# Nanobody variants against a Brachybacterium penicillin-binding C-terminal domain-containing protein

Target, from Brachybacterium sp. UMB0905: MGLGGAPALPSGSLLLENVHRSGGVVNAQVRLARAGTVRAYLWDGTTVLGALDATEHRGGNHRITVELAGKAADGATVRLVASLETANGTAAAASPVD

Starting nanobody, numbered sequentially like the target: QVQLVESGGGLVQPGGRLRLSCAASGFTSRPEIMQWYRQSPGTERELVAAIFVFINIIDYGDSVKGRFTISRDNAKTTVYLEMNSLKPEDTATYYCSAYYRSKNYWGRGTQVTVSS

Computed backbone of the complex, before any changes:
């Protein structure tokens, strides 16, 4: 199975940086090559533990904060999974949260 | 009332194959994530496969990469798991789950047993 409907944006269109947990939230910087809708999820492999509602952002560097709304399964790695959706395509990235 | 019902489990010999189905009802729009996980008694649940529907990413658990394939029907909310080269270690209850309108949903599970 390949990607669904929209084509992929060029490599580097969405980058995650400085992903870290602080108390009950996960912070990250997102670098966007262009304006679009950003979505993000905290996901432990079986359960979504938090999500950022879809939000429009200009291109450039932005900070996002996602609240943890639950506990990860024992031994599971929580990842921040993010996407940039535009009229011309979609980009995605994921990073472990340490 | 969202409902997830798994089917297709059973007993199979090592090296065999199975296809699991997850019939979903009660969704009025596409769920954001559809996935399979598994659990054996006394163990933690383990990711098998997930589709992040809106961003078109598929992820697999390390232990099943190259052997299992997740897919979904384009016109329906049904999700499938093709399981090849089955090993005794794949024995578990397999659960379908979905993230929809800010809530996690789980099915009851279907048993897969790979006899050694």
């Amino acid at each position: 199975m390949g990607l669904g409907g929209a084509p992929a944006l060029p490599s580097g269109s969405l980058l995650l940086e400085n992903v870290h947990r602080s108390g009950g939230v996960v912070n990250a910087q997102v670098r966007l090559a262009r304006a679009g809708t950003v979505r993000a999820y905290l996901w432990d492999g079986t359960t979504v533990l938090g999500a950022l509602d879809a939000t429009e952002h200009r291109g450039g560097n932005h900070r996002i904060t996602v609240e943890l709304a639950g506990k990860a399964a024992d031994g599971a790695t929580v990842r921040l999974v993010a996407s940039l959706e535009t009229a011309n395509g979609t980009a995605a990235a994921a990073s472990p949260v340490d | 009332q969202v409902q997830l019902v798994e089917s297709g489990g059973g007993l199979v010999q090592p090296g065999g194959r199975l296809r699991l189905s997850c019939a979903a009802s009660g969704f009025t729009s596409r769920p954001e994530i559809m996935q399979w996980y598994r659990q054996s008694p006394g163990t933690e649940r383990e990711l098998v496969a997930a589709i992040f529907v809106f961003i078109n990413i598929i992820d697999y658990g390390d232990s099943v990469k190259g052997r299992f394939t997740i897919s979904r029907d384009n016109a329906k909310t049904t999700v499938y798991l093709e399981m090849n080269s089955l090993k005794p270690e794949d024995t578990a209850t397999y659960y379908c789950s979905a993230y929809y309108r800010s809530k996690n949903y789980w099915g009851r599970g279907t048993q897969v047993t790979v006899s050694s």

All structures and binding effects here were computed, and none was measured.

## 1. I57W and S102R

Introduced together, I57W and S102R improved the predicted affinity over the starting design. In CDR2, I57 had rested on target A92 alone, while the broader tryptophan also covered V81 and A94. In CDR3, S102 had no steady partner, but arginine formed a salt bridge with target D53. Either the wider hydrophobic contact or the charge pair could explain the gain, and both changes were carried forward.

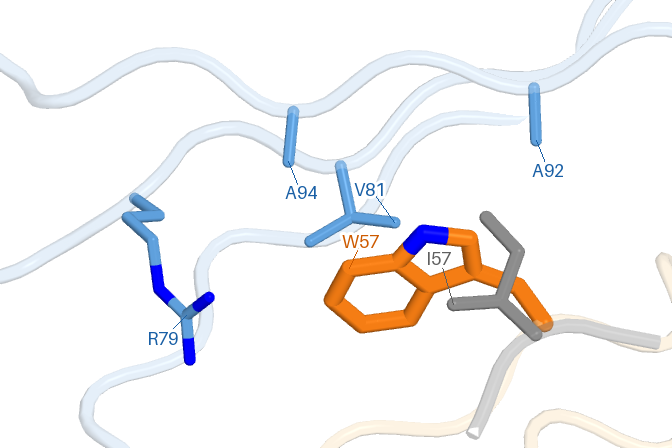
I57W beside target R79, V81, A92 and A94, with the old side chain gray, the new one orange and target residues blue. In every panel, a dashed line is a polar contact in that particular model; the discussion ignores those that don't recur across predictions.

## 2. E32W and A50L

The predicted result for E32W with A50L was a large setback relative to the best design so far. E32 in CDR1 had packed against and hydrogen-bonded to target Y41, and A50 in CDR2 had lain against target W43. The variant had no reliable binding pose, so crowding by the larger side chains remained only a possible cause. Neither change was kept.

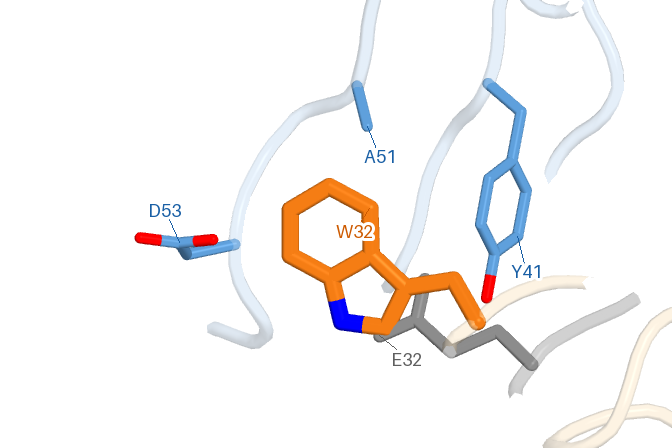
E32W with target Y41, A51 and D53.

## 3. F52I, I55Q and N104W

With F52I, I55Q and N104W, predicted affinity was severely compromised. In CDR2, F52 had contacted target Y41, W43 and V81, and I55 had met S83. N104 in CDR3 had only grazed target T47 and V48. Removing a ring from that aromatic patch may have been costly, but the complex could not be modelled with confidence and no change could be singled out. All three were dropped.

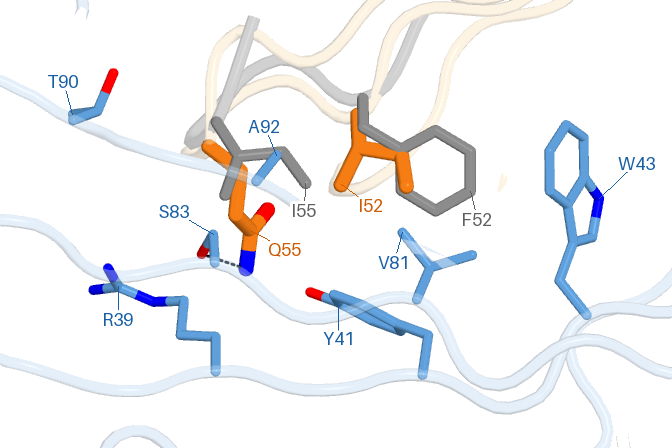
I55Q and F52I among target R39, Y41, W43, V81 and S83.

## 4. I33V

Introduced alone, I33V improved the predicted affinity. The CDR1 isoleucine had only brushed target Y41 and V48, whereas valine packed against V48. Valine keeps the branched hydrophobic shape with one carbon fewer, which perhaps let it sit more snugly. It joined the best design so far.

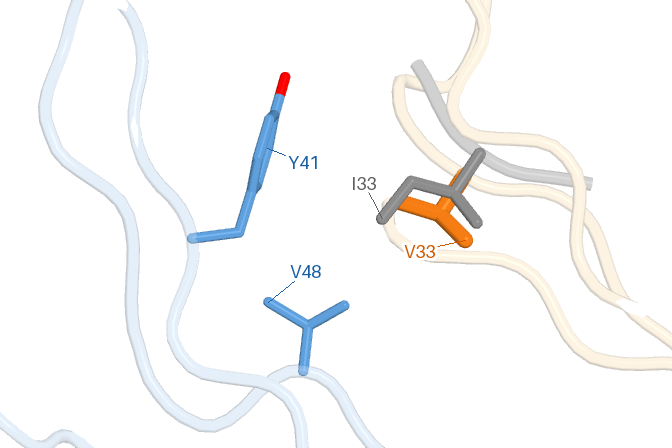
I33V next to target Y41 and V48.

## 5. F54E and N56G

In the prediction, F54E with N56G was a setback. At CDR2 position 54, glutamate still lay against target R39, as phenylalanine had, but it brought a negative charge close to target E85. Glycine gave up the faint contacts of N56 with target L3 and A6. Binder E32 also lost its hydrogen bond to target Y41. Repulsion or a looser loop might have contributed, and the pair was discarded.

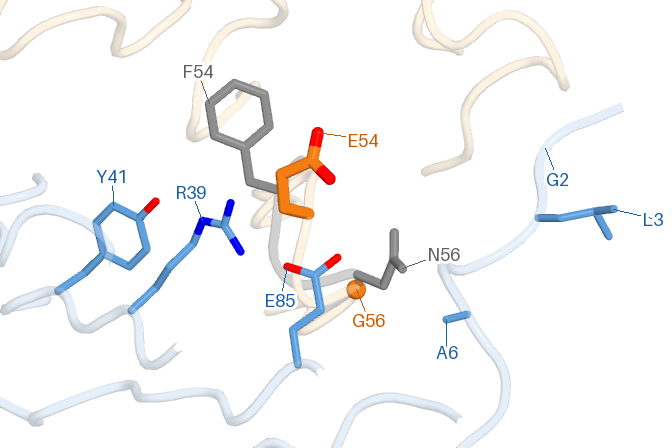
F54E and N56G near target L3, A6, R39 and E85.

## 6. E32Q

Predicted affinity for E32Q was compromised. Glutamine still packed against target Y41, but the hydrogen bond made by glutamate was gone. The side chains are nearly the same size, so the likely difference was that a charged carboxylate accepts a hydrogen bond from tyrosine more strongly than a neutral amide does. E32 stayed.

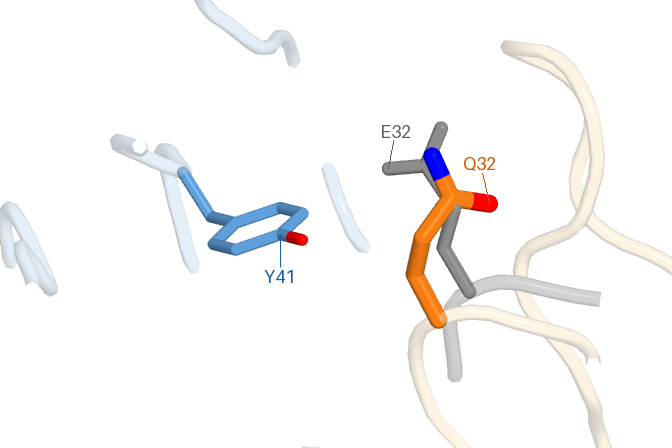
E32Q beside target Y41.

## 7. I55V

Placed in CDR2, I55V lowered the predicted affinity. Isoleucine had touched target R39, Y41 and S83, and the shorter valine reached only Y41 and S83. Binder F52 gained contact with target V81, and binder Y99 with target Y41, so the contacts gave no clear account of the loss. Valine was not kept.

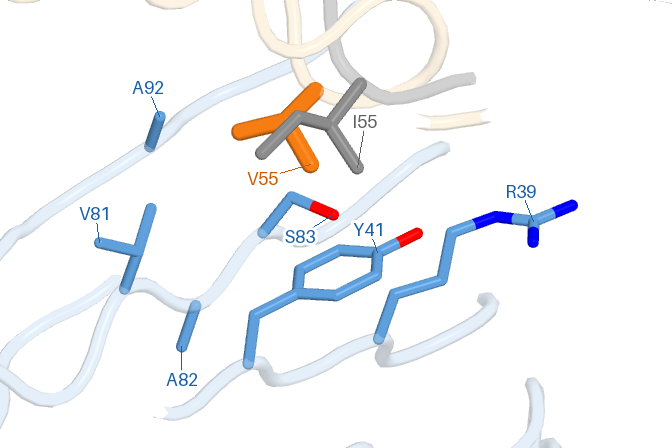
I55V with target R39, Y41 and S83.

## 8. I55A

The computed outcome for I55A was an improvement. Alanine gave up the packing of isoleucine against target R39, Y41 and S83, and only skimmed S83, T90 and A92. Binder F52 and Y99 gained the same contacts as in the valine variant, while binder V33 left target V48. This time, binder N56 also hydrogen-bonded to the backbone of target A6.

Since valine had done worse, shortening alone was not the explanation. Removing the branch next to the backbone may have let CDR2 settle differently. A55 was carried forward.

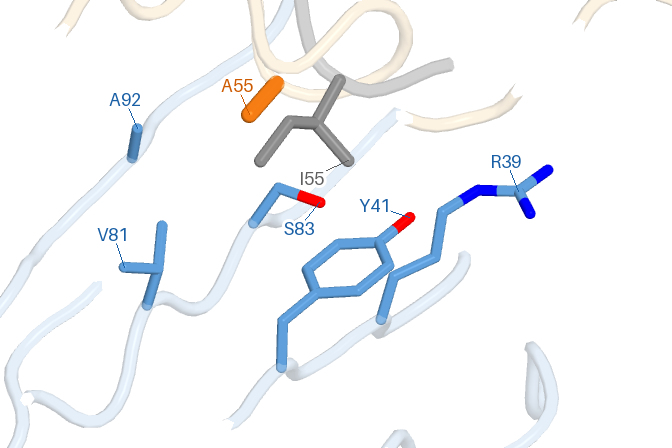
I55A with target R39, Y41, S83 and A92.

## 9. F52Y, N56Y and R102H

For F52Y, N56Y and R102H together, predicted affinity fell sharply. Binder F52 had packed against target Y41, W43 and V81, N56 had hydrogen-bonded to the backbone of target G4 and A6, and R102 had paired with target D53. The changes added a hydroxyl at a largely hydrophobic patch, replaced a small amide with a ring, and substituted a mostly neutral histidine into a salt bridge. No dependable pose emerged to show which mattered, and none was retained.

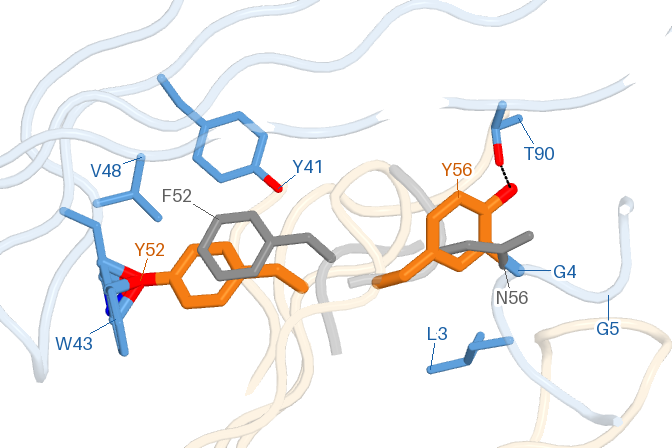
N56Y and F52Y near target L3, G4, Y41 and W43.

## 10. Y99A

Introduced into CDR3, Y99A greatly weakened the predicted affinity. The tyrosine had spanned target Y41, V48 and A51, while alanine reached only V48. Binder E32 also lost its hydrogen bond to target Y41, and new hydrogen bonds from binder Q35 and Y37 did not compensate. The ring probably both filled this space and supported the neighboring contact. Y99 was retained.

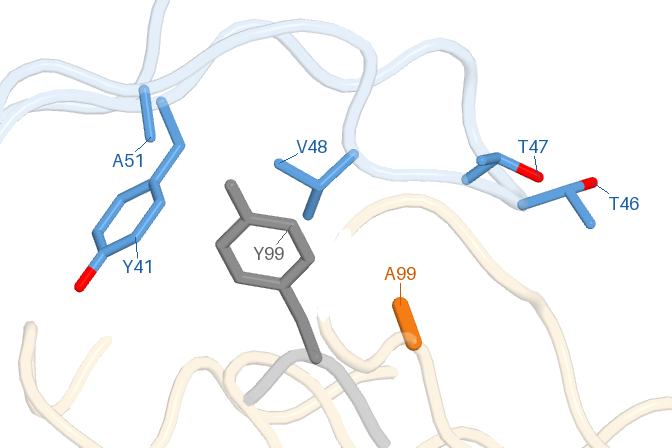
Y99A facing target Y41, V48 and A51.

## 11. E32K, A55Q and I58F

The combination of E32K, A55Q and I58F was a large predicted setback. Lysine lay against target Y41 and A51 without the hydrogen bond of glutamate. Q55 made far more contact than alanine, hydrogen-bonding to target Y41 and S83 and also packing against V81, A82 and A92. In CDR2, I58 had rested on target L3, but phenylalanine only grazed G2 and L3.

The pose shifted, so the extra contacts may have come at the expense of the overall fit. Losing E32 was a plausible contributor, given the E32Q result. The variant was set aside.

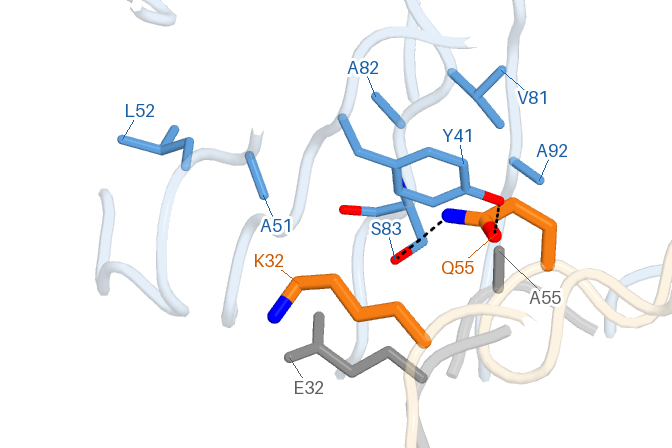
A55Q and E32K among target Y41, A51, V81, S83 and A92.

## 12. F54E, N56G and I58T

Predicted affinity with F54E, N56G and I58T was essentially unaltered. E54 kept the contact of phenylalanine with target R39 and also touched the like-charged E85. G56 lost the contacts of asparagine with target G2, G4 and A6, and T58 lost the contact of isoleucine with L3. The pose shifted, bringing binder V33 against target V48 and binder L47 against target W43.

F54E and N56G had been harmful earlier, but both A55 and T58 were new since then, so the difference could not be assigned to either. The best design so far stood.

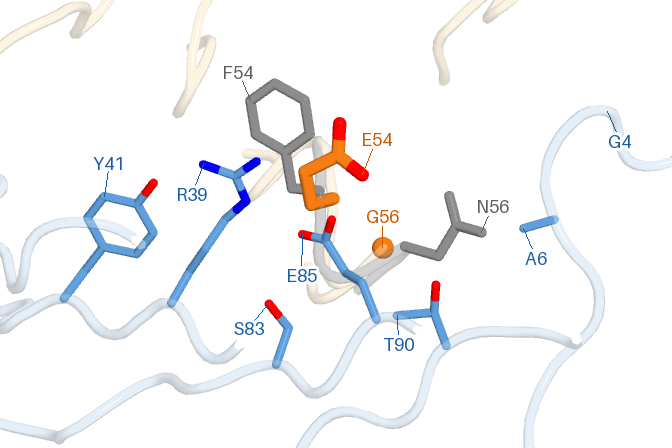
F54E and N56G near target G4, A6, R39 and E85.

## 13. F54D and A55L

Introduced together, F54D and A55L compromised the predicted affinity. Aspartate stayed against target R39, like phenylalanine before it. Leucine replaced the light touch of alanine with packing on target R39, Y41, V81, A82 and S83. Meanwhile, binder E32 lost its hydrogen bond to target Y41, F52 left target V81, and N56 lost its bond to target A6. Leucine may have displaced its neighbors, though aspartate could have shared the blame. Neither was kept.

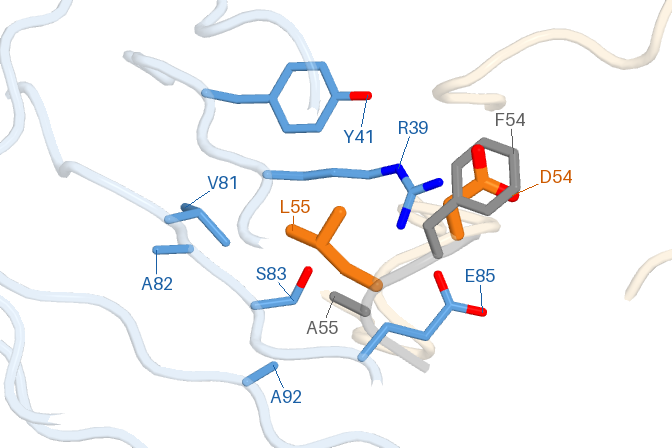
A55L and F54D with target R39, Y41, V81, S83 and E85.

## 14. F52L, F54Y and N104D

The prediction for F52L, F54Y and N104D was a setback. Leucine held target W43 and V81 but lacked the contact of phenylalanine with Y41. Y54 preserved the packing on target R39. D104 lost the hydrogen bond of asparagine to the backbone of target V48 and found no steady partner. The pose moved, and binder E32 no longer bonded to target Y41. A weaker hold on Y41 and V48 offered a possible explanation, and the changes were dropped.

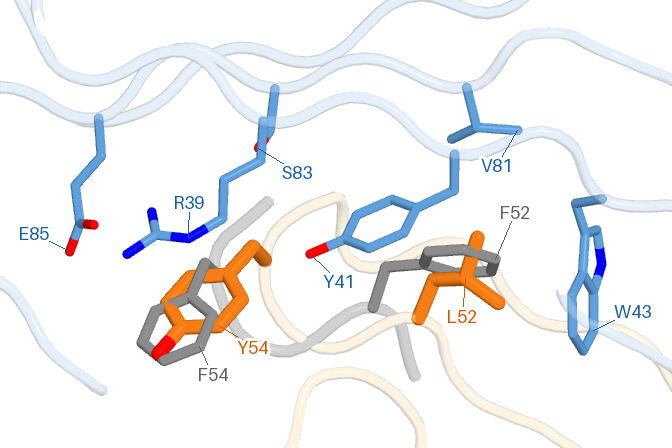
F54Y and F52L near target R39, Y41, W43 and V81.

## 15. R30K, V53I and N104Y

With R30K, V53I and N104Y, predicted affinity was improved. R30 in CDR1 had no steady contact, and lysine only brushed target L3. Neither valine nor isoleucine at CDR2 position 53 engaged the target consistently. Y104 kept the hydrogen bond to the backbone of target V48 and added packing against T47.

In the framework, Q35 lost its contacts with target W43 and T46, while L47 packed against both and Y37 bonded to the T46 backbone. N104Y had the most direct new contact, but its share of the gain was not isolated. All three changes were carried forward.

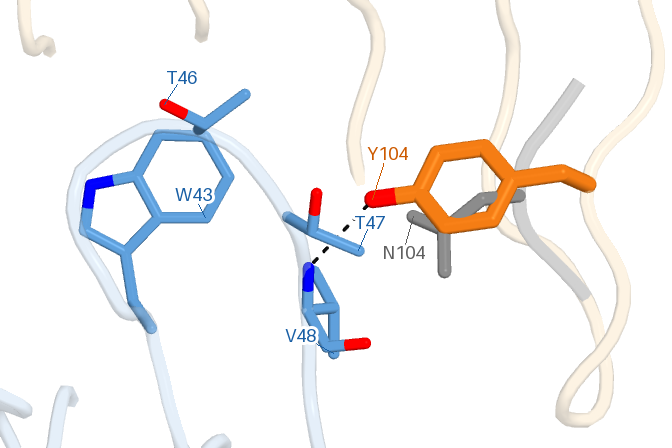
N104Y with target W43, T46, T47 and V48.

## 16. Y104F

Introduced into CDR3, Y104F left the predicted affinity about the same. Phenylalanine packed against target V48 in place of the T47 contact and V48 backbone hydrogen bond seen with tyrosine. Binder V33 gained contact with target V48 as binder F52 lost it. The hydroxyl therefore seemed dispensable, and Y104 stayed in the best design so far.

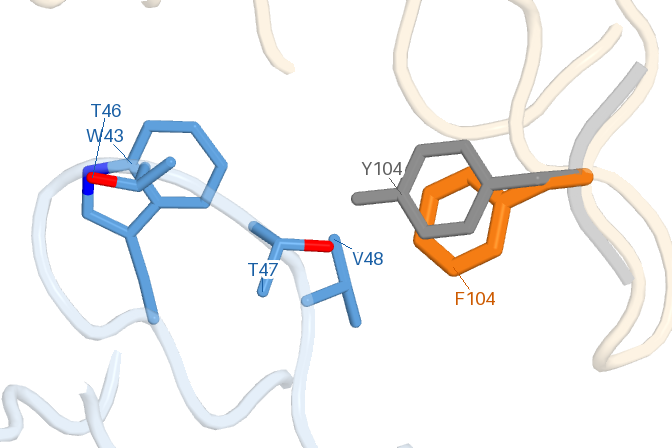
Y104F with target W43, T46, T47 and V48.

## The best design overall

Variant 15 was the best, with a confidently modelled interface and far better predicted binding than the start. It carried R30K, I33V, V53I, I55A, I57W, S102R and N104Y.

Final sequence: QVQLVESGGGLVQPGGRLRLSCAASGFTSKPEVMQWYRQSPGTERELVAAIFIFANWIDYGDSVKGRFTISRDNAKTTVYLEMNSLKPEDTATYYCSAYYRRKYYWGRGTQVTVSS

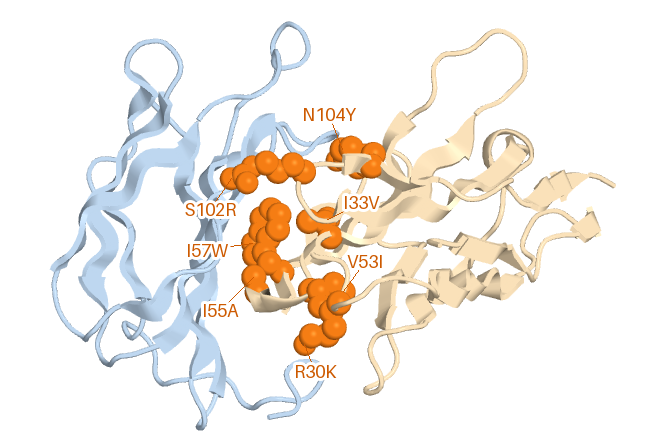
The whole final complex, with the target pale blue, the binder pale orange and side chains that differ from the start as orange spheres.

## What this target wants from a binder

The predictions favor aromatic side chains over the target surface formed by Y41, W43, V48 and V81. Binder Y99, covering target Y41, V48 and A51, had the clearest support. Binder F52 and W57 covered the W43 and V81 side, although neither was tested alone. At binder position 104, beside target T47 and V48, tyrosine and phenylalanine served about equally. Binder L47 and A50 added packing on target W43, and F54 lay against target R39 and E85.

Around that core, the favored polar contacts were binder E32 to target Y41 and, less directly established, binder R102 to target D53. Binder D59 and Y37, never varied, hydrogen-bonded to target W43 and the T46 backbone, respectively. Small side chains were preferred at two binder positions: valine over isoleucine at 33, and alanine at 55.

The predictions argue against stripping the ring from Y99, neutralizing E32 or putting valine at 55. They also suggest caution about replacing F52 or enlarging A55, since every such variant fared worse, though always alongside other changes. More contacts at one position did not reliably mean better predicted binding.